Engineer: Which surface does the nanobody cover on this DUF4926 domain-containing protein from Ferruginibacter?

The target is: MKYSTGQIVTLLNTEYKPAGRAVICRYEKNSHKYEVDFIYPDREKADKITVPEERLILVSDYVHS

The starting nanobody is: EVQLLESGGGLVQPGGSLRLSCAASGRTFSIVYMAWFRQAPGKERELVSEIDGGGNTNYADSVKGRFTISRDNSKNTLYLQMNSLKPEDTAVYYCNAIVWRGGSAYRYWGQGTLVTVSS

Analyst: It covers a strand surface bearing target I8, R21, V23 and I39, the loop from Y40 to A46, and the C-terminal stretch from V59. Binder Y33 in CDR1 and E50 in CDR2 meet target R21, while CDR3 spans the strands and loop. Numbering is sequential along each chain, not an antibody scheme. All structures and binding effects here are computed, not measured.

Engineer: Is D52T/W100Y favourable for binding?

Analyst: It is predicted to be neutral, so the starting design remains the reference. In CDR2, D52 only grazes target I8, whereas threonine, with its methyl group, rests against I8 and V59. In CDR3, tyrosine keeps tryptophan's contacts with target G6 and V23 but trades C25 for T5.

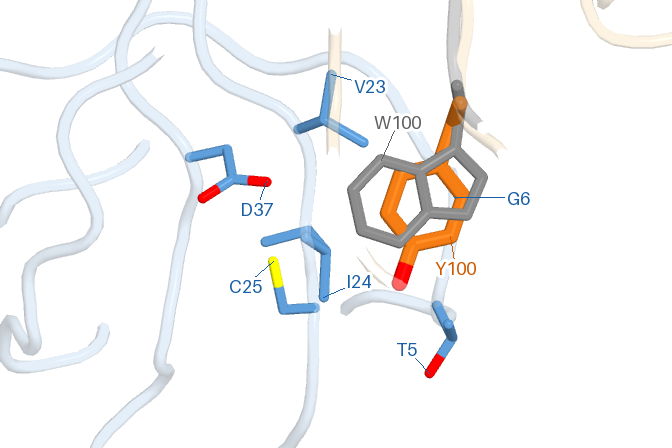
W100Y near target T5, G6, V23 and C25, with the old side chain gray, the new one orange and target residues blue. Only one of the repeated predictions is pictured each time, with dashes for its possible hydrogen bonds; the discussion ignores those that don't recur across predictions.

Engineer: Does Y59R/W100S compromise binding relative to the reference?

Analyst: No, the prediction matches it. Binder Y59 only brushes target H64, and arginine finds no lasting partner. Serine gives up tryptophan's contacts with target G6, V23 and C25, suggesting that a large ring is dispensable in this background.

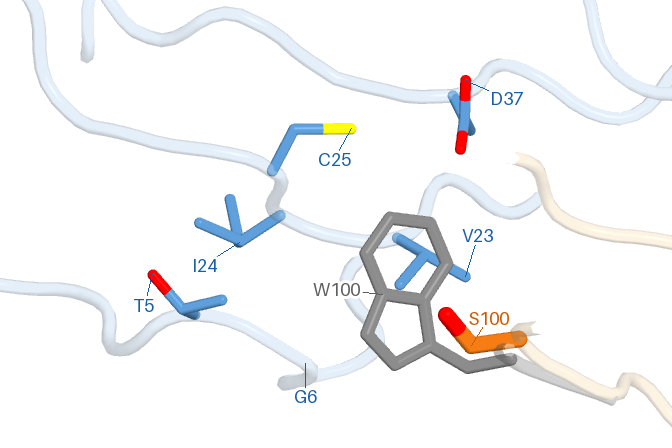
W100S beside target G6, V23 and C25.

Engineer: Does Y33F/E50H push affinity up or down?

Analyst: Far down, in the prediction. Binder Y33 lies against target I8 and R21, and E50 forms a salt bridge with R21 while touching V59. Histidine lacks that negative charge, and phenylalanine lacks the hydroxyl. The variant has no reliably modelled placement, so its contacts are unknown, and either substitution could be responsible.

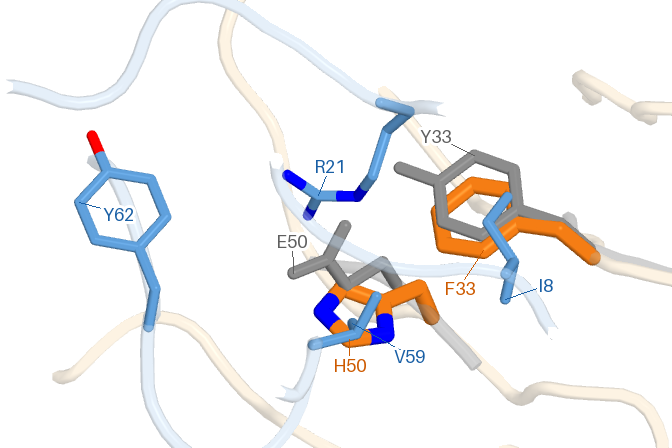
E50H and Y33F with target I8, R21 and V59.

Engineer: Is binding impaired by V32I/Y59F?

Analyst: No, predicted binding is preserved, and the reference stays. In CDR1, V32 skims target G6, I8 and V23, while the longer isoleucine settles against V23. Binder F59 loses the faint contact with target H64. Both positions seem to tolerate these conservative substitutions.

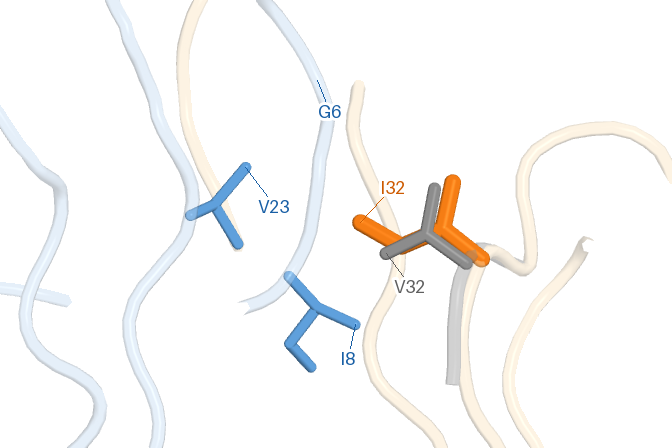
V32I near target G6, I8 and V23.

Engineer: Does A105K/Y108N reduce affinity?

Analyst: Yes, predicted affinity decreases. Binder A105 nestles against target V23, D37 and I39, its backbone hydrogen-bonding to D37 and the backbone of A46. Y108 merely brushes target E44. Lysine may be too long for alanine's niche, but the variant's placement is too uncertain to confirm that or to clear asparagine.

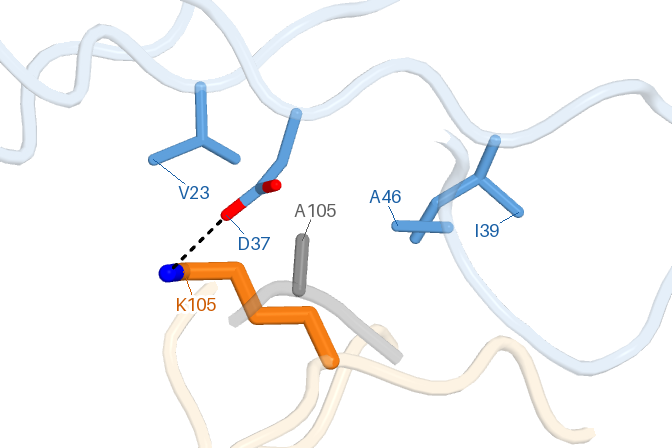
A105K among target V23, D37, I39 and A46.

Engineer: How does W100Y/R107Q affect recognition of the target?

Analyst: Predicted recognition improves greatly, and this variant becomes the reference. Binder R107 lies against target I39 and P41, with a backbone hydrogen bond to E44. Glutamine keeps that bond and the I39 contact, touches E44, and adds hydrogen bonds to the backbone of Y40, P41 and R43. Its amide can both donate and accept, which suits a loop with exposed backbone groups.

Binder Y100 covers target T5 as well as G6, V23 and C25, while binder A105 loses touch with I39. Since W100Y was neutral alongside D52T, glutamine is the likelier source of the gain, though it is not isolated.

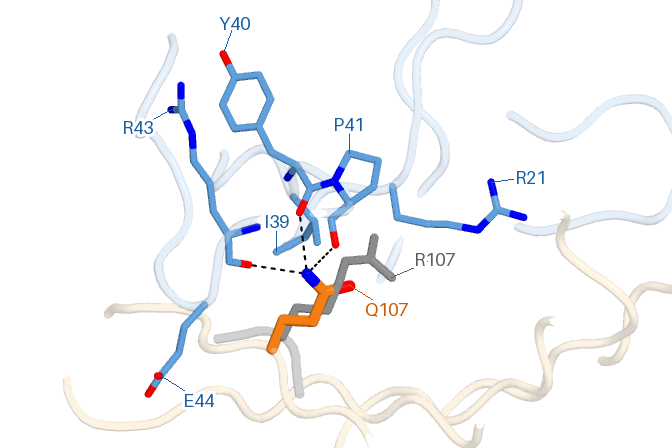
R107Q with target I39, Y40, P41, R43 and E44.

Engineer: Is E50Y/Q107T a favourable change?

Analyst: No, it is predicted to be strongly unfavourable. Tyrosine touches target I8 and V59 but forfeits the salt bridge to R21. The shorter threonine keeps the I39 contact and E44 backbone bond, yet loses the bonds to target Y40, P41 and R43. The binder repositions, and new hydrogen bonds from its Y33 to target R21 and Y100 to D37 apparently cannot compensate.

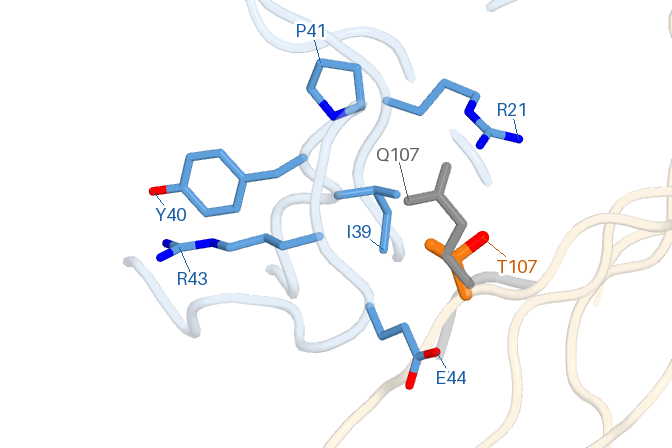
Q107T beside target I39, Y40, P41, R43 and E44.

Engineer: Does Y33F/Y108M compromise binding?

Analyst: Yes, severely, according to the prediction. Phenylalanine still meets target I8 and R21, while methionine loses tyrosine's light touch on E44. Elsewhere, binder framework residue L47 leaves target H64, and binder Y100 exchanges T5 and G6 for a hydrogen bond to D37. The small local changes do not explain so large a loss.

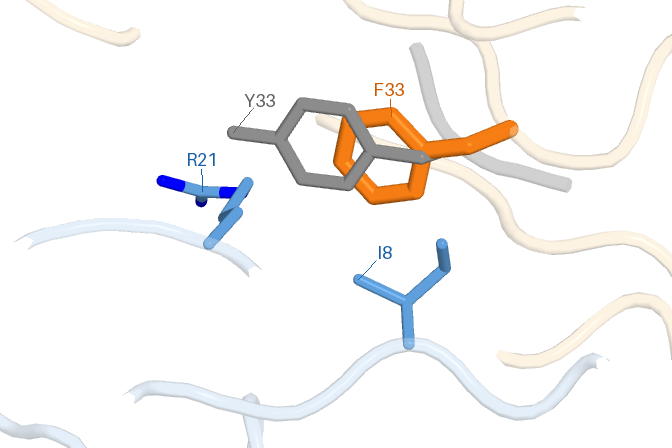
Y33F with target I8 and R21.

Engineer: Which way does A105V/Y108W move affinity?

Analyst: Down, as modelled. Valine touches target D37, I39 and A46 and keeps the A46 backbone bond, but loses alanine's V23 contact and D37 hydrogen bond. Binder G103 also loses its backbone bond to target K48. Tryptophan, like tyrosine, only grazes target E44. Despite some new contacts elsewhere, branching at binder position 105 may unsettle CDR3.

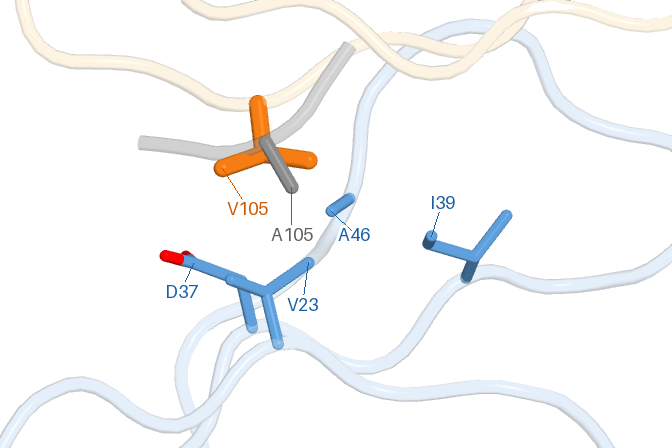
A105V among target V23, D37, I39 and A46.

Engineer: Is binding impaired by Y33F/Y108L?

Analyst: Yes, predicted binding is badly impaired. F33 retains target I8 and R21, and L108 still skims E44. Binder L47 and Y100 rearrange just as they do with Y33F/Y108M. The shared Y33F is suspect, although both variants also remove the ring at binder position 108.

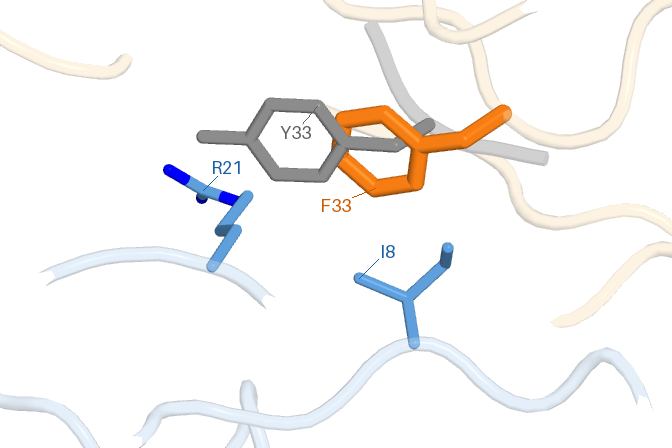
Y33F next to target I8 and R21.

Engineer: Does V32L/Y100F lower affinity?

Analyst: Yes, computed affinity falls. Leucine sits more firmly than valine against target G6 and V23. Phenylalanine keeps V23 and C25 but loses tyrosine's T5 and G6 contacts, and binder L47 leaves target H64. The substituted residues may compete for one patch. Since serine was tolerated at position 100 earlier, I cannot simply blame lost contact there.

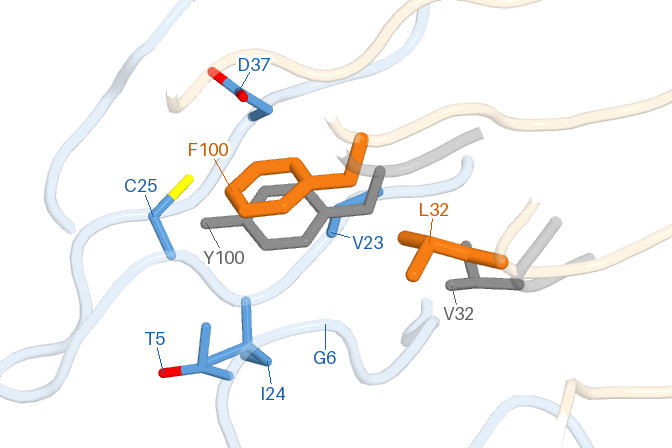
Y100F and V32L near target T5, G6, V23 and C25.

Engineer: What does D52T/G102R do to recognition?

Analyst: Predicted recognition improves, making this the reference, with W100Y/R107Q carried along. Threonine turns aspartate's glancing contacts with target I8 and V59 into close ones, plausibly because it suits nonpolar neighbours better than a charge does. Binder Y106 gains contact with target E44. In CDR3, neither G102 nor R102 holds on to the target. Still, D52T was neutral alongside W100Y, so I cannot credit threonine alone.

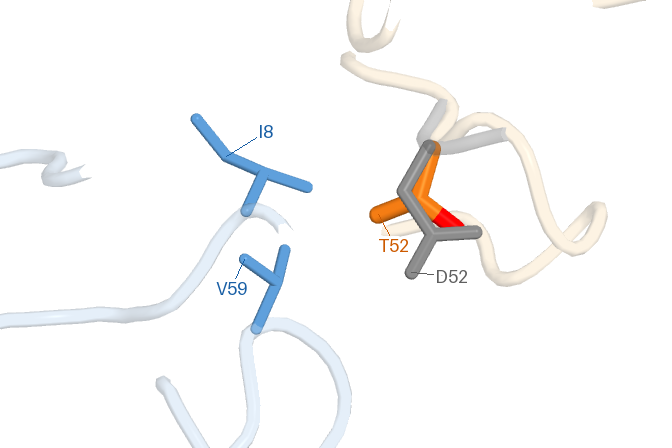
D52T with target I8 and V59.

Engineer: Is V32S/N56H favourable?

Analyst: No, the prediction is unfavourable. Serine still skims target G6 and I8 but no longer V23, and binder T52 loses its contact with I8. Position 56 in CDR2 makes no persistent contact as either residue. Valine may help support the nonpolar patch, though the substitutions are not separated.

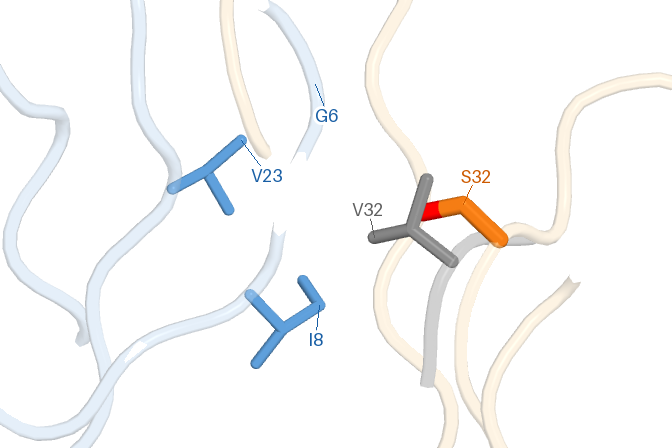
V32S near target G6, I8 and V23.

Engineer: Does Y33F/Y106F compromise binding against this reference?

Analyst: Yes, by a large predicted margin. Each ring keeps its partners, target I8 and R21 for F33, and E44 and K45 for F106. Binder Y108 loses contact with target E44, which hardly explains the drop. Every variant containing Y33F so far fares much worse, so I infer that its hydroxyl matters, for reasons the contacts leave unclear.

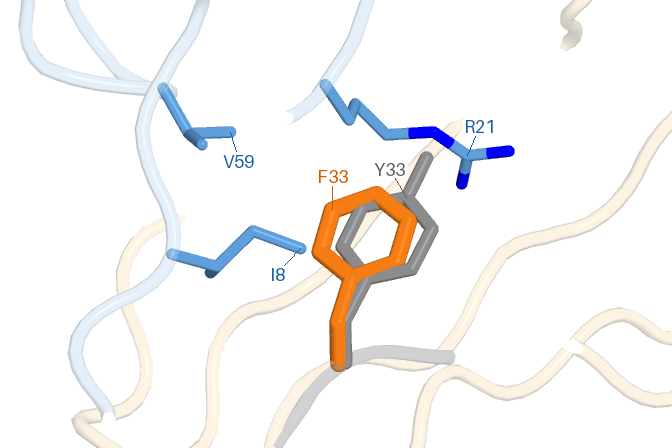
Y33F with target I8, R21 and V59.

Engineer: Does G103I/S104A send affinity up or down?

Analyst: Sharply down, in the model. The backbone of binder G103 hydrogen-bonds to target K48, which isoleucine only grazes. S104 brushes target D37 and K48, whereas alanine brushes K45. Binder Y100 gains contact with target D37, but T52 leaves I8 and V59, and L47 leaves H64. Glycine may permit a CDR3 backbone shape that branched isoleucine resists, though losing serine could contribute.

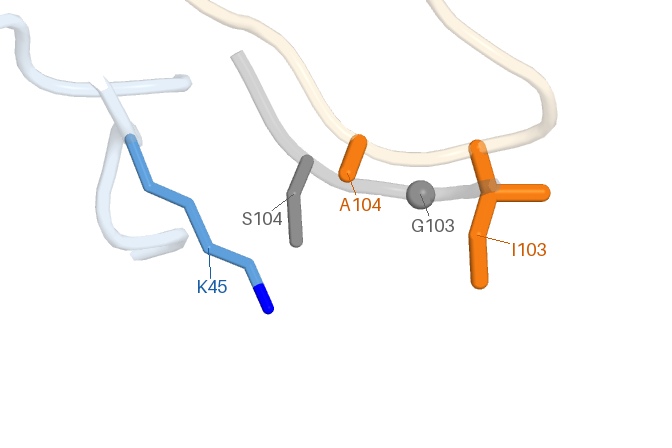
G103I and S104A near target K45, with the old binder laid onto the new pose.

Engineer: Is binding impaired by N56V/A105W?

Analyst: Yes, heavily, as predicted. Binder position 56 stays out of contact. Tryptophan retains target V23, D37 and the A46 backbone bond, but the binder moves, breaking the salt bridge from its E50 to target R21 and the contact from its T52 to I8. As with lysine and valine, extra bulk at position 105 seems hard to accommodate.

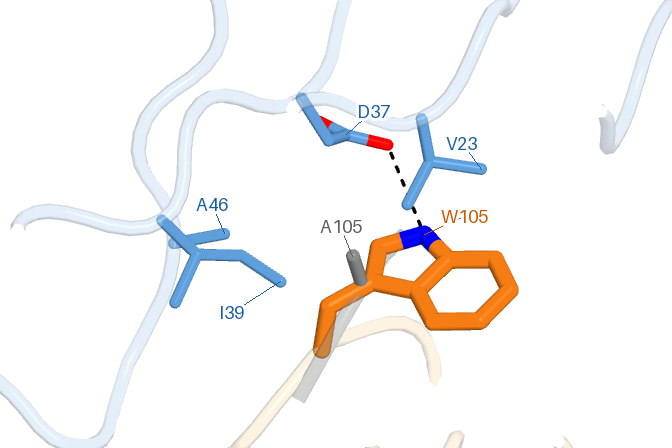
A105W among target V23, D37, I39 and A46.

Engineer: Does Y59R/Q107G reduce affinity?

Analyst: Yes, predicted affinity drops steeply. Glycine keeps the backbone bond to target E44 but loses glutamine's I39 contact and bonds to Y40, P41 and R43. Binder A105 also loses its bond to target A46. Arginine again gives up only a faint H64 contact and was tolerated alongside W100S, so the missing glutamine is the likelier cause.

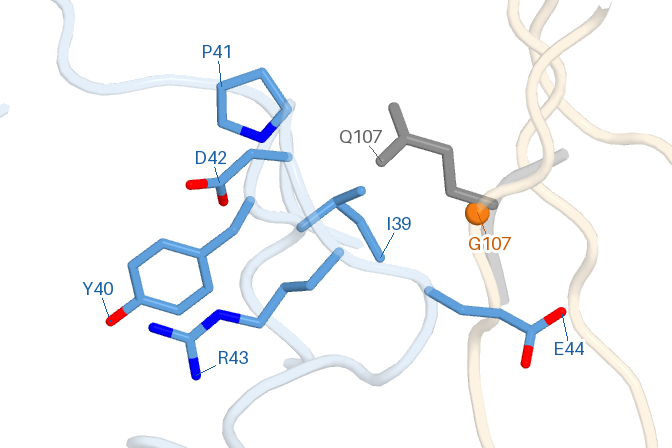
Q107G beside target I39, Y40, P41, R43 and E44.

Engineer: Which design is best overall?

Analyst: The one carrying D52T/W100Y/G102R/R107Q. It is predicted to bind far better than the start, with a confidently modelled interface.

Its sequence is: EVQLLESGGGLVQPGGSLRLSCAASGRTFSIVYMAWFRQAPGKERELVSEITGGGNTNYADSVKGRFTISRDNSKNTLYLQMNSLKPEDTAVYYCNAIVYRRGSAYQYWGQGTLVTVSS

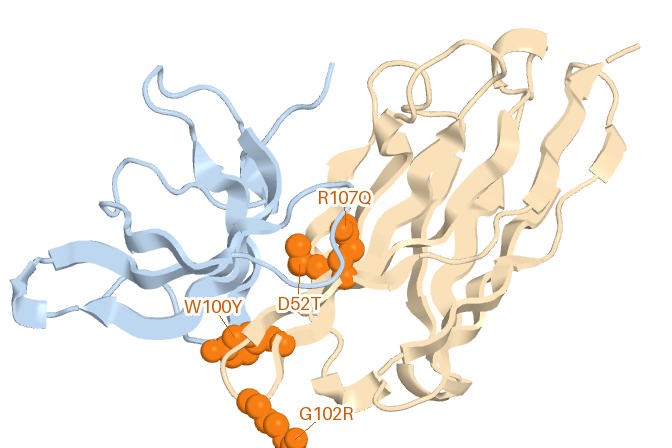
The final complex, with the target pale blue, the binder pale orange and side chains that differ from the start as orange spheres.

Engineer: What does this target want from a binder?

Analyst: The predictions favour glutamine at binder position 107, whose amide can engage the backbone of the target's Y40 to R43 loop. Around target R21, they favour binder Y33 with its hydroxyl and a negative charge at position 50. They also favour small residues at G103 and A105, where the binder's backbone bonds to target K48, D37 and A46.

On the nonpolar surface, the preferred design sets binder T52 against target I8 and V59, I98 against I8 and I39, and Y100 over T5, G6, V23 and C25. Binder position 59 looks tolerant, position 32 accepts valine or isoleucine, and the role of R102 is unexplained.

The predictions argue against Y33F, removing the charge at 50, enlarging 103 or 105, and shortening Q107. Because substitutions come in pairs, each preference is an inference, firmest where several variants agree.